Interviewer: The target is DltE, a putative oxidoreductase from Bacteroidota; the sequence here may be only one of its domains. The binder is a 74-residue minibinder.
Target sequence: MINVTSGLAFVPYTKVPVYSATKAFFHSFTLSLQYLLQSKNIEVIEIIPPALNTDLGGKGLHDAAPPVSDFIQAIFNQLQAGKTELTFSFSEVLVKANPEELKSAFQRLNPS
Starting binder: DAEVLIQINYIVRDAMQEVGEKGEDNKEAVIEHFDELMSRVSKVAKKNNFDPKLYRYIMDSLERLEEDLLDLLN

Structure prediction before any mutation:
Amino acid sequence: MINVTSGLAFVPYTKVPVYSATKAFFHSFTLSLQYLLQSKNIEVIEIIPPALNTDLGGKGLHDAAPPVSDFIQAIFNQLQAGKTELTFSFSEVLVKANPEELKSAFQRLNPS
Amino acid sequence: DAEVLIQINYIVRDAMQEVGEKGEDNKEAVIEHFDELMSRVSKVAKKNNFDPKLYRYIMDSLERLEEDLLDLLN
């Protein structure tokens, strides 16, 4: 089972608060399913794109967004390594961030 | 129960995608997609005699999210 969430599940973008909230909900829901399905030998894989899916290979929150081919290769390599939480670029930073780093990332994404 | 939970997961996934894409500044889209979401989850759960405790937990979580999103859009 493969679920796609977003880096916005970890640090919301206040210009799209509904989108950010749906990704946070679905990330939390995915973690619950990983637990509930573990005893049934069903692997739950979460793919966490950087910020917004529409920013891959193009214009977005980060103008220097990497090509979609780089994202796909990184996901494939992580799958082959047996990982179940698949990240790329900015989302890799967010999932490893401690609470203070997340507060800093939020302030940078949502400047005054 | 695992097969039913997988079906519910994909219903929730599709609804979160639709609400996330269409729900900004659009209360009617939030209401519409959550009504469809809850109808589909209810139908799958009833058809398969899904665990009523998990069913209620999932439905309560979805109703709470809808309420919070509608409050945010006020």
């Amino acid at each position: 089972m493969i679920n796609v969430t977003s880096g916005l599940a970890f640090v919301p973008y206040t210009k799209v608060p509904v989108y950010s909230a749906t990704k946070a909900f679905f990330h939390s829901f995915t973690l619950s399913l990983q637990y509930l399905l573990q005893s049934k030998n069903i692997e739950v894989i979460e793919i966490i794109p950087p910020a917004l899916n529409t920013d891959l290979g193009g214009k977005g929150l980060h103008d220097a967004a990497p090509p979609v081919s780089d994202f796909i290769q990184a996901i494939f390599n992580q799958l082959q390594a047996g990982k179940t939480e698949l990240t790329f670029s900015f989302s890799e930073v967010l999932v490893k961030a401690n609470p203070e780093e997340l507060k800093s990332a939020f302030q940078r994404l949502n400047p005054s | 129960d695992a097969e039913v939970l997988i079906q519910i997961n994909y219903i929730v996934r599709d609804a979160m995608q639709e609400v996330g894409e269409k729900g900004e500044d659009n209360k009617e889209a939030v209401i519409e997609h959550f009504d469809e979401l809850m109808s589909r989850v209810s139908k799958v759960a009833k058809k398969n005699n899904f665990d009523p405790k998990l069913y209620r937990y999932i439905m309560d979580s979805l109703e709470r999210l809808e309420e919070d999103l509608l409050d945010l859009l006020n």
What does the site look like?

Designer: Mostly greasy. Target helix residues including F25, F26, F29, L33, L36 and L37 form a hydrophobic surface, with M1 and I42 at one end and P17 and V18 at the other. K23 and K40 add positive charge. Binder helices 1 and 3 cover this surface, and a loop residue, E24, reaches the backbone of the target's V18 and Y19. The structures and the binding outcomes we discuss are computer predictions, not laboratory measurements.

Interviewer: The starting design is the current lead. What's the likely effect of L5F with E21P, both in helix 1?

Designer: Likely a large loss in binding, so the lead stays. L5 rests against the target's L36 and L37, while E21 only grazes Y19. The mutant has no reliably predicted placement, so its new contacts can't be read. One plausible factor is proline, which tends to disrupt a helix, but the edits aren't separated.

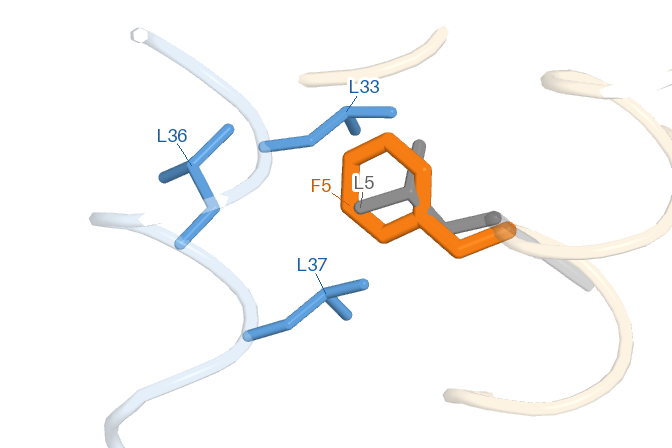
Binder edit L5F beside the target's L33, L36 and L37, with the old side chain gray, the new one orange and the target residues blue. Here and below, any dashes link polar atoms that lie close in one sampled model; only those that persist from model to model count as bonds in the text.

Interviewer: Does combining A2S and V19I in helix 1 with L65F in helix 3 compromise binding relative to the current lead?

Designer: No, it's a predicted improvement, and all three edits carry forward. L65 touches the target's F25; F65 reaches A21 and T22 as well. I19 keeps V19's contact with T22, while S2 makes only light contact around K40, where A2 sat more firmly. The larger aromatic ring at 65 may help by covering more greasy surface, though the three edits arrive together.

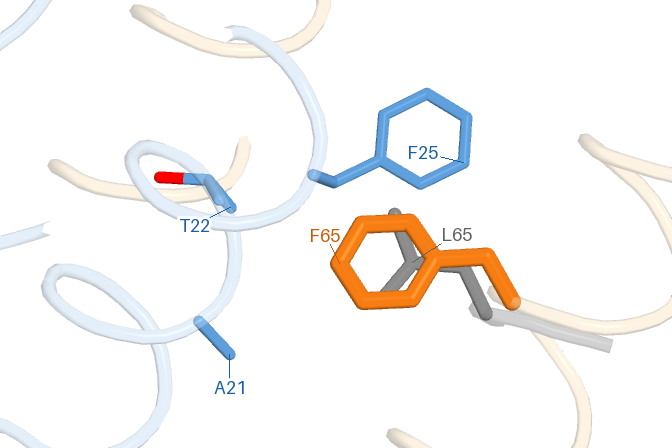
Binder edit L65F facing the target's A21, T22 and F25.

Interviewer: True or false: relative to the current lead, N9G in helix 1 plus E24F in the loop would favor binding to the target.

Designer: False; the pair is predicted to disfavor binding strongly, and the lead is unchanged. N9 hydrogen-bonds to the target's N3 and lies against M1 and L33. E24 bonds to the backbone of V18 and Y19. The mutant's pose is too uncertain to show what replaces these. Neither new side chain can hydrogen-bond, which probably matters, but the shares of blame are unknown.

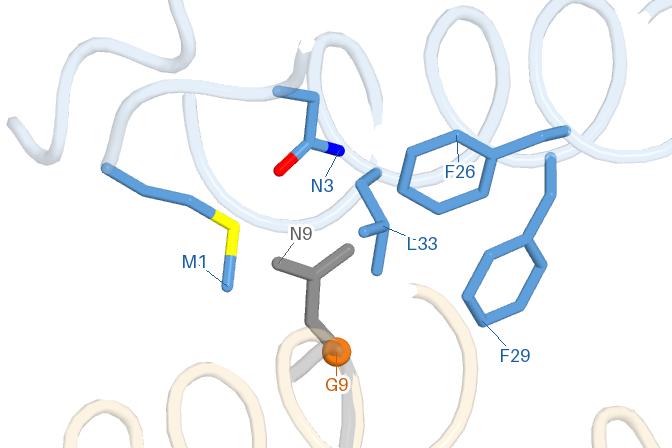
Binder edit N9G near the target's M1, N3, F26, F29 and L33.

Interviewer: Would you be able to tell me whether R13G in helix 1, with E36K in helix 2, damages the interface between this binder and the target?

Designer: It doesn't appear to; binding likely benefits, and this mutant becomes the current lead. R13 lies against the target's F26, and G13 leaves just a trace of that contact. Position 36 has no steady target contact before or after. M16 gains a hydrogen bond from its own backbone to T22. Removing a bulky charged side chain from beside F26 may help, but the contacts don't settle which edit matters.

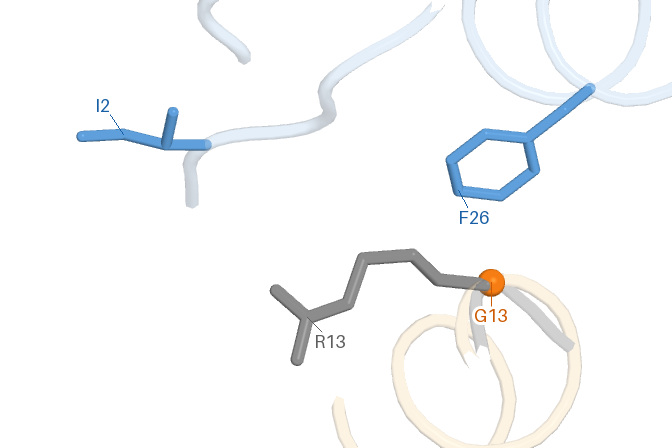
Binder edit R13G near the target's I2 and F26.

Interviewer: What's the likely effect of G23L in the loop together with F65N in helix 3?

Designer: Likely a large loss in binding; the lead stays. F65 covers the target's A21, T22 and F25, while G23 comes only lightly near V18. The predicted complex is no longer dependable, so the new contacts stay unknown. Asparagine is smaller and polar, a doubtful substitute for an aromatic ring on this greasy patch, though G23L could also contribute.

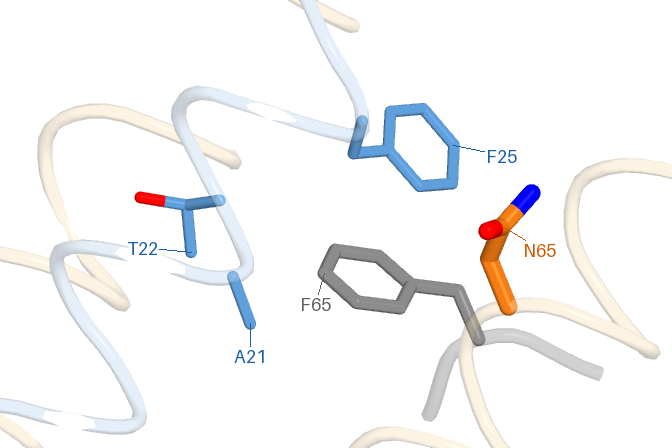
Binder edit F65N facing the target's A21, T22 and F25.

Interviewer: Does G20D, near the end of helix 1, with E24D in the loop compromise binding relative to the current lead?

Designer: Yes, the prediction is a plain loss, and neither edit is kept. G20 only skims the target's Y19 and T22; D20 presses on both and forms a salt bridge with K23. D24 keeps E24's hydrogen bonds to the backbone of V18 and Y19 and adds contact with P17. Elsewhere, Q17 loses its hydrogen bond to K23, and M16 its backbone bond to T22. Those losses may offset the new charge pairing.

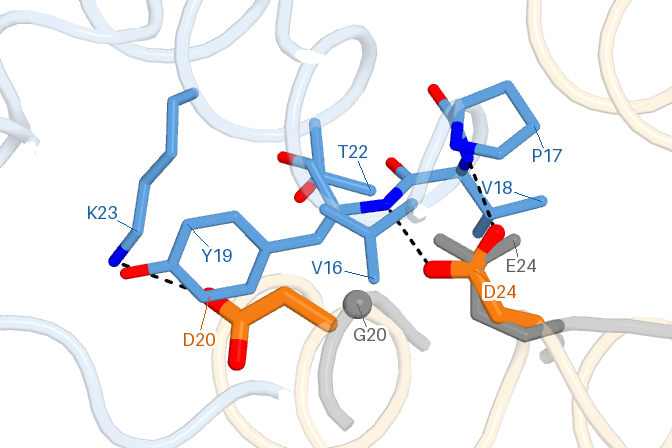
Binder edits E24D and G20D near the target's V16, P17, V18, Y19, T22 and K23.

Interviewer: True or false: relative to the current lead, V12M in helix 1 plus L69M in helix 3 would favor binding to the target.

Designer: False; a large loss is predicted, and the lead holds its place. Yet both methionines gain contact: M12 adds the target's F25 to F26 and F29, and M69 adds A21 to V18. Meanwhile M16 loses its hold on F26. The longer, more flexible side chains may disturb their neighbors, but the contacts don't account for so large a drop.

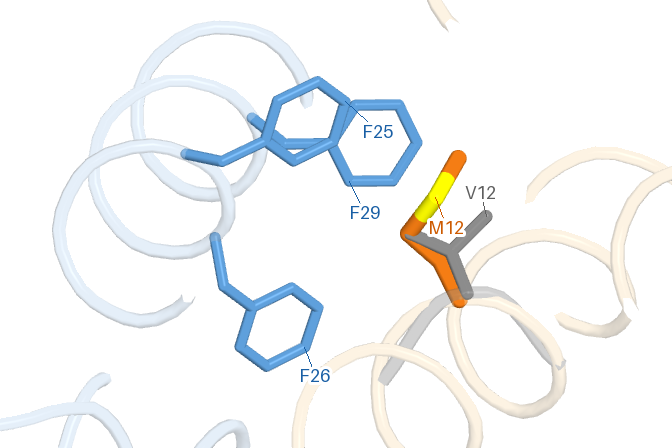
Binder edit V12M against the target's F25, F26 and F29.

Interviewer: Would you be able to tell me whether E24Q in the loop, with F65E and L73K in helix 3, damages the interface?

Designer: Yes, binding likely suffers badly, and the lead is retained. Q24 keeps a hydrogen bond to the backbone of the target's V18 but loses the one to Y19. E65 still meets F25 but leaves A21 and T22, and K73 gives up L73's contact with V18. L72 picks up V18 instead. Putting charge at two greasy contact positions is a likely cost, though all three edits are entangled.

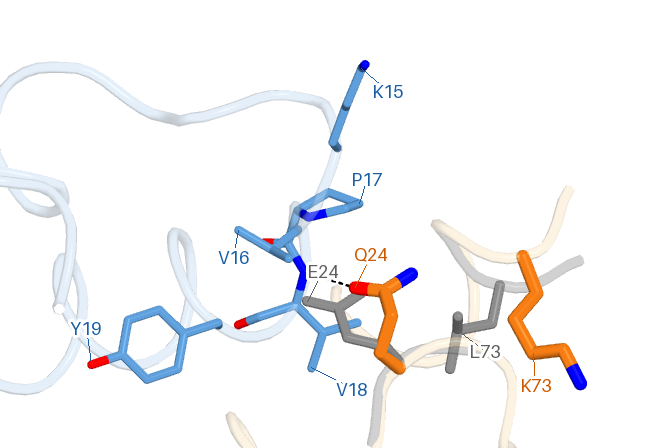
Binder edits E24Q and L73K near the target's K15, V16, P17, V18 and Y19.

Interviewer: What's the likely effect of S61F, L69K and L72V, all in helix 3?

Designer: Likely a large loss in binding, leaving the lead as it was. S61 lightly meets the target's F25, L69 sits on V18, and L72 covers P17. The model can't settle on a trustworthy arrangement for the mutant. A charged lysine in place of L69 probably suits V18 poorly, but the bulk of F61 or the smaller V72 could matter too.

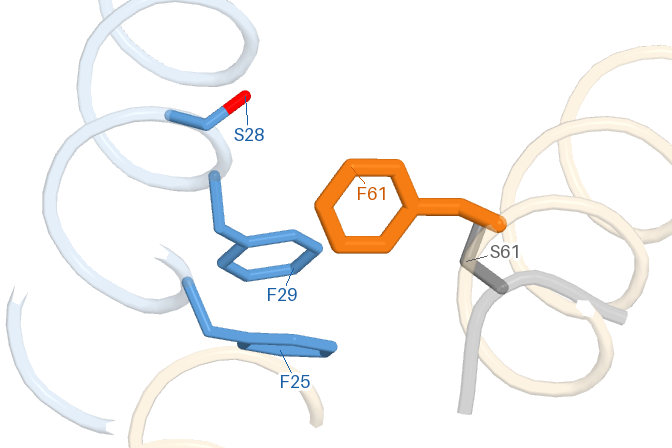
Binder edit S61F near the target's F25, S28 and F29.

Interviewer: Does the helix 1 trio S2V, Y10I and M16A compromise binding relative to the current lead?

Designer: Yes, severely by prediction, so none of the trio is adopted. V2 gains firmer contact with the target's L37, K40 and I42, but I10 loses Y10's light touch on M1, and I6 loses I42. A16 keeps the backbone hydrogen bond to T22 while giving up M16's side-chain contacts with T22, F25 and F26. Alanine's small size probably leaves that patch less covered.

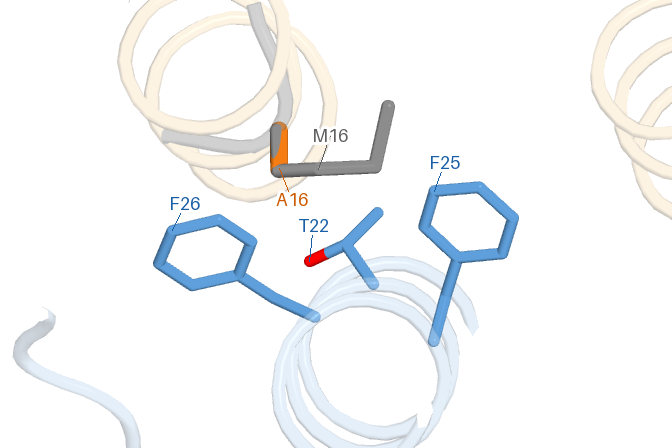
Binder edit M16A near the target's T22, F25 and F26.

Interviewer: L5F and E21P return, this time on the current lead. True or false: they would favor binding to the target.

Designer: False; they are again predicted to disfavor it strongly, and the lead stands. Here the pose is readable. F5 keeps the target's L37 but loses L33, while P21 gains contact with Y19. I6 loses I42, N9 loses L33, and M16 loses its backbone bond to T22. New contacts from S2, E24 and Y57 don't rescue the prediction. Helix disruption by proline remains plausible, but the pair is still unseparated.

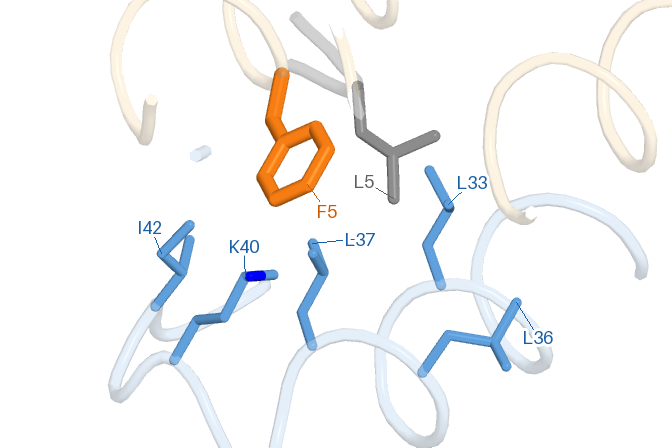
Binder edit L5F, on the updated binder, near the target's L33, L36, L37, K40 and I42.

Interviewer: Would you be able to tell me whether L54Y and F65Y, both in helix 3, damage the interface?

Designer: Yes, binding likely suffers heavily, and the lead remains. Y54 keeps L54's contact with the target's L36. Y65 gains hydrogen bonds to the backbone of A21 and T22 and still covers A21 and F25. But L5 loses L33, I6 loses I42, and M16 loses its backbone bond to T22. The added polar hydroxyls may fit this greasy surface poorly, though the contacts don't fully explain the result.

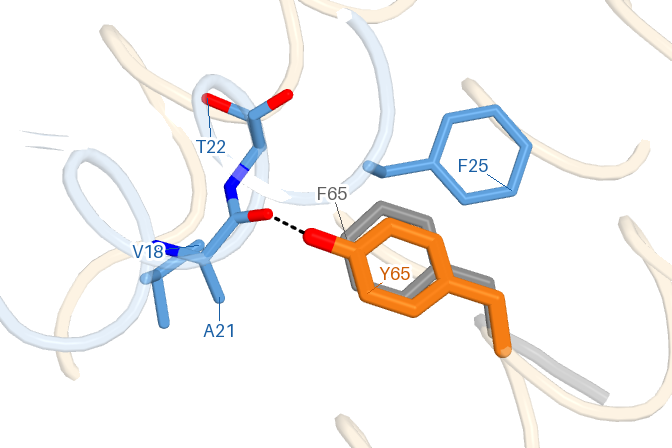
Binder edit F65Y near the target's V18, A21, T22 and F25.

Interviewer: What's the likely effect of E24D in the loop with Y57S in helix 3?

Designer: Likely a gain in binding; this mutant becomes the current lead. D24 preserves everything E24 does: contact with the target's V16 and V18, and hydrogen bonds to the backbone of V18 and Y19. Position 57 has no steady target contact either way. S2 settles more firmly on K40, while M16 loses its backbone bond to T22. Aspartate keeps the acid, which explains why it is tolerated, but the contacts don't show where the gain comes from.

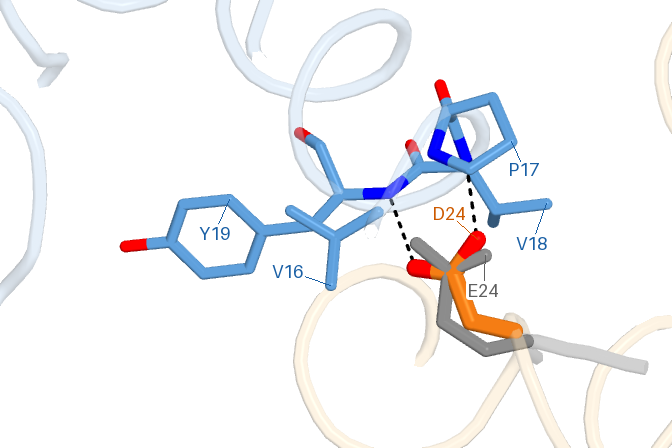
Binder edit E24D near the target's V16, P17, V18 and Y19.

Interviewer: Does Q7R in helix 1 with S61A in helix 3 compromise binding relative to the current lead?

Designer: No, it roughly matches it by prediction, and the lead doesn't change. Position 7 has no steady target contact with either side chain. A61 stays against the target's F25, as S61 does, and I58 gains F29. Serine and alanine are similarly small, which may be why the swap is nearly neutral.

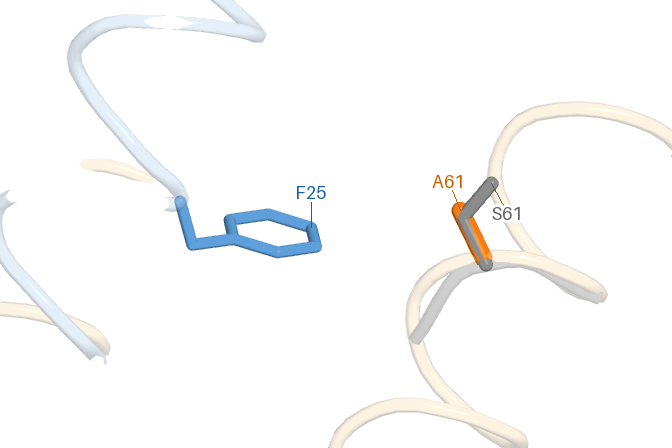
Binder edit S61A, paired with Q7R, beside the target's F25.

Interviewer: True or false: relative to the current lead, V41I in helix 2 plus S61A in helix 3 would favor binding to the target.

Designer: False; binding would be about unaffected, according to the prediction, and the lead is kept. Position 41 stays away from the target throughout. A61 has a looser contact with the target's F25 this time, with little predicted consequence. That fits a modest role for this small side chain.

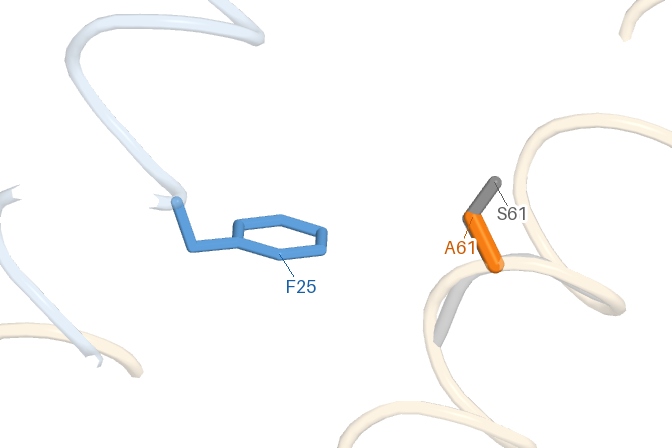
Binder edit S61A, paired with V41I, beside the target's F25.

Interviewer: Would you be able to tell me whether M16V and G20E in helix 1, with L69F in helix 3, damage the interface?

Designer: Yes, a large loss is likely, so the lead is untouched. V16 retains the target's T22, F25 and F26, E20 forms a salt bridge with K23, and F69 extends from V18 to A21, T22 and F25. However, I19 loses T22, and F65 loses A21 and T22. The bulkier F69 may crowd F65, but the contact changes don't explain the full drop.

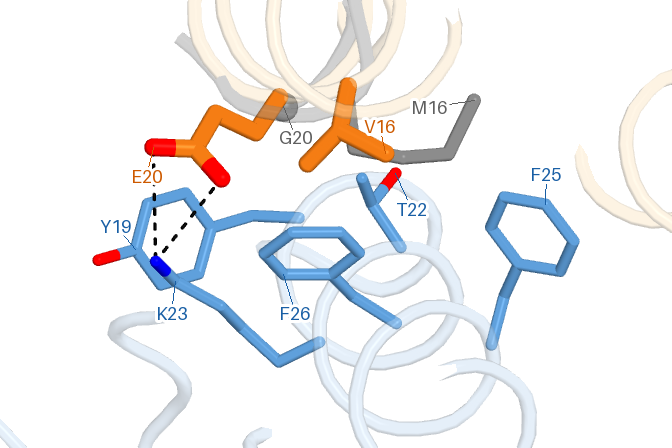
Binder edits M16V and G20E near the target's Y19, T22, K23, F25 and F26.

Interviewer: What's the likely effect of I6L, V12I and E21Y, all in helix 1?

Designer: Likely no real change, so the current lead stays. L6 keeps the target's M1 and I42 and adds L37. I12 still covers F26 and F29, and Y21 grazes Y19 much as E21 does. N9 trades M1 for F29, I58 gains F29, and S2 loses K40. The swaps at 6 and 12 preserve greasy character, which probably helps them pass.

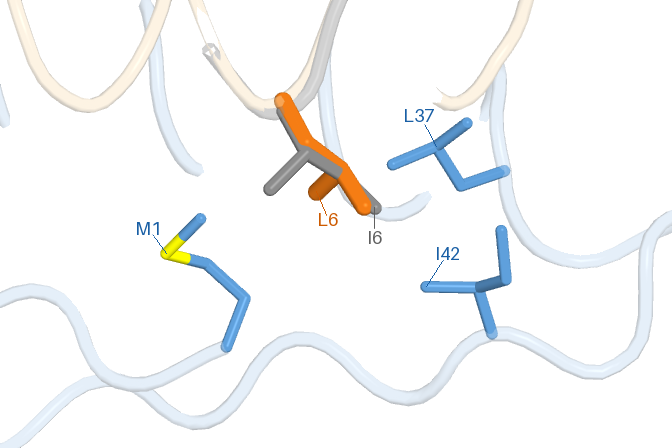
Binder edit I6L near the target's M1, L37 and I42.

Interviewer: Which design is the overall best?

Designer: The mutant that brought in E24D and Y57S. It also carries A2S, R13G, V19I, E36K and L65F, and its predicted binding is far better than the starting design's.
Final binder: DSEVLIQINYIVGDAMQEIGEKGDDNKEAVIEHFDKLMSRVSKVAKKNNFDPKLYRSIMDSLERFEEDLLDLLN

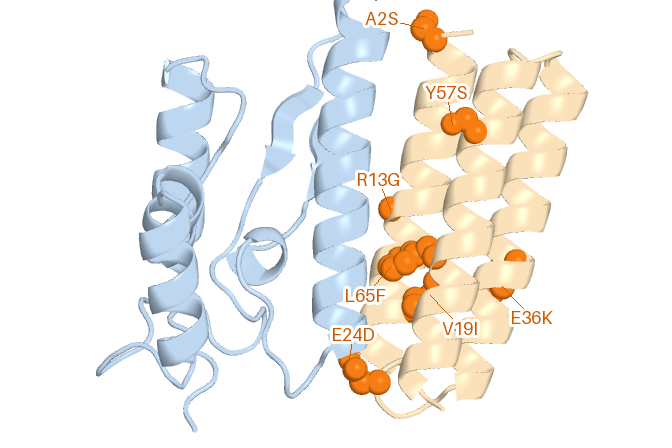
The whole final complex, with the target pale blue, the binder pale orange, and the side chains that differ from the start shown as orange spheres.

Interviewer: So what does this target want from a binder?

Designer: The predictions favor a greasy face on helices 1 and 3. L5, I6, V12 and M16 cover the target's hydrophobic helix surface, with I6 also meeting M1 and I42. Leucine at 6 and isoleucine at 12 look acceptable together. M16 seems to deserve a side chain with reach, since alanine loses its contacts, though that mutant has other edits too.

In helix 3, position 65 favors phenylalanine over the target's A21, T22 and F25. Mutants with asparagine, glutamate or tyrosine there all fare far worse, always alongside other edits. Leucine is the safer choice at 69, where methionine, lysine and phenylalanine appear only in strongly losing combinations. L72 and L73 cover P17 and V18, so charge there looks risky. Position 61 needs only something small: serine and alanine perform alike.

Two polar spots matter as well. N9 bonds to the target's N3, and an acid at 24 can bond to the backbone of V18 and Y19. Aspartate works there in the best design, although it also appears in a losing pair. An acid at 20 can reach K23, but both mutants with that salt bridge lose, so a new charge pair isn't enough by itself. Proline at 21 is best avoided, given two large losses alongside L5F, whereas tyrosine there sits in a neutral mutant. Above all, extra contacts don't guarantee a better prediction: keeping the neighboring contacts intact matters too.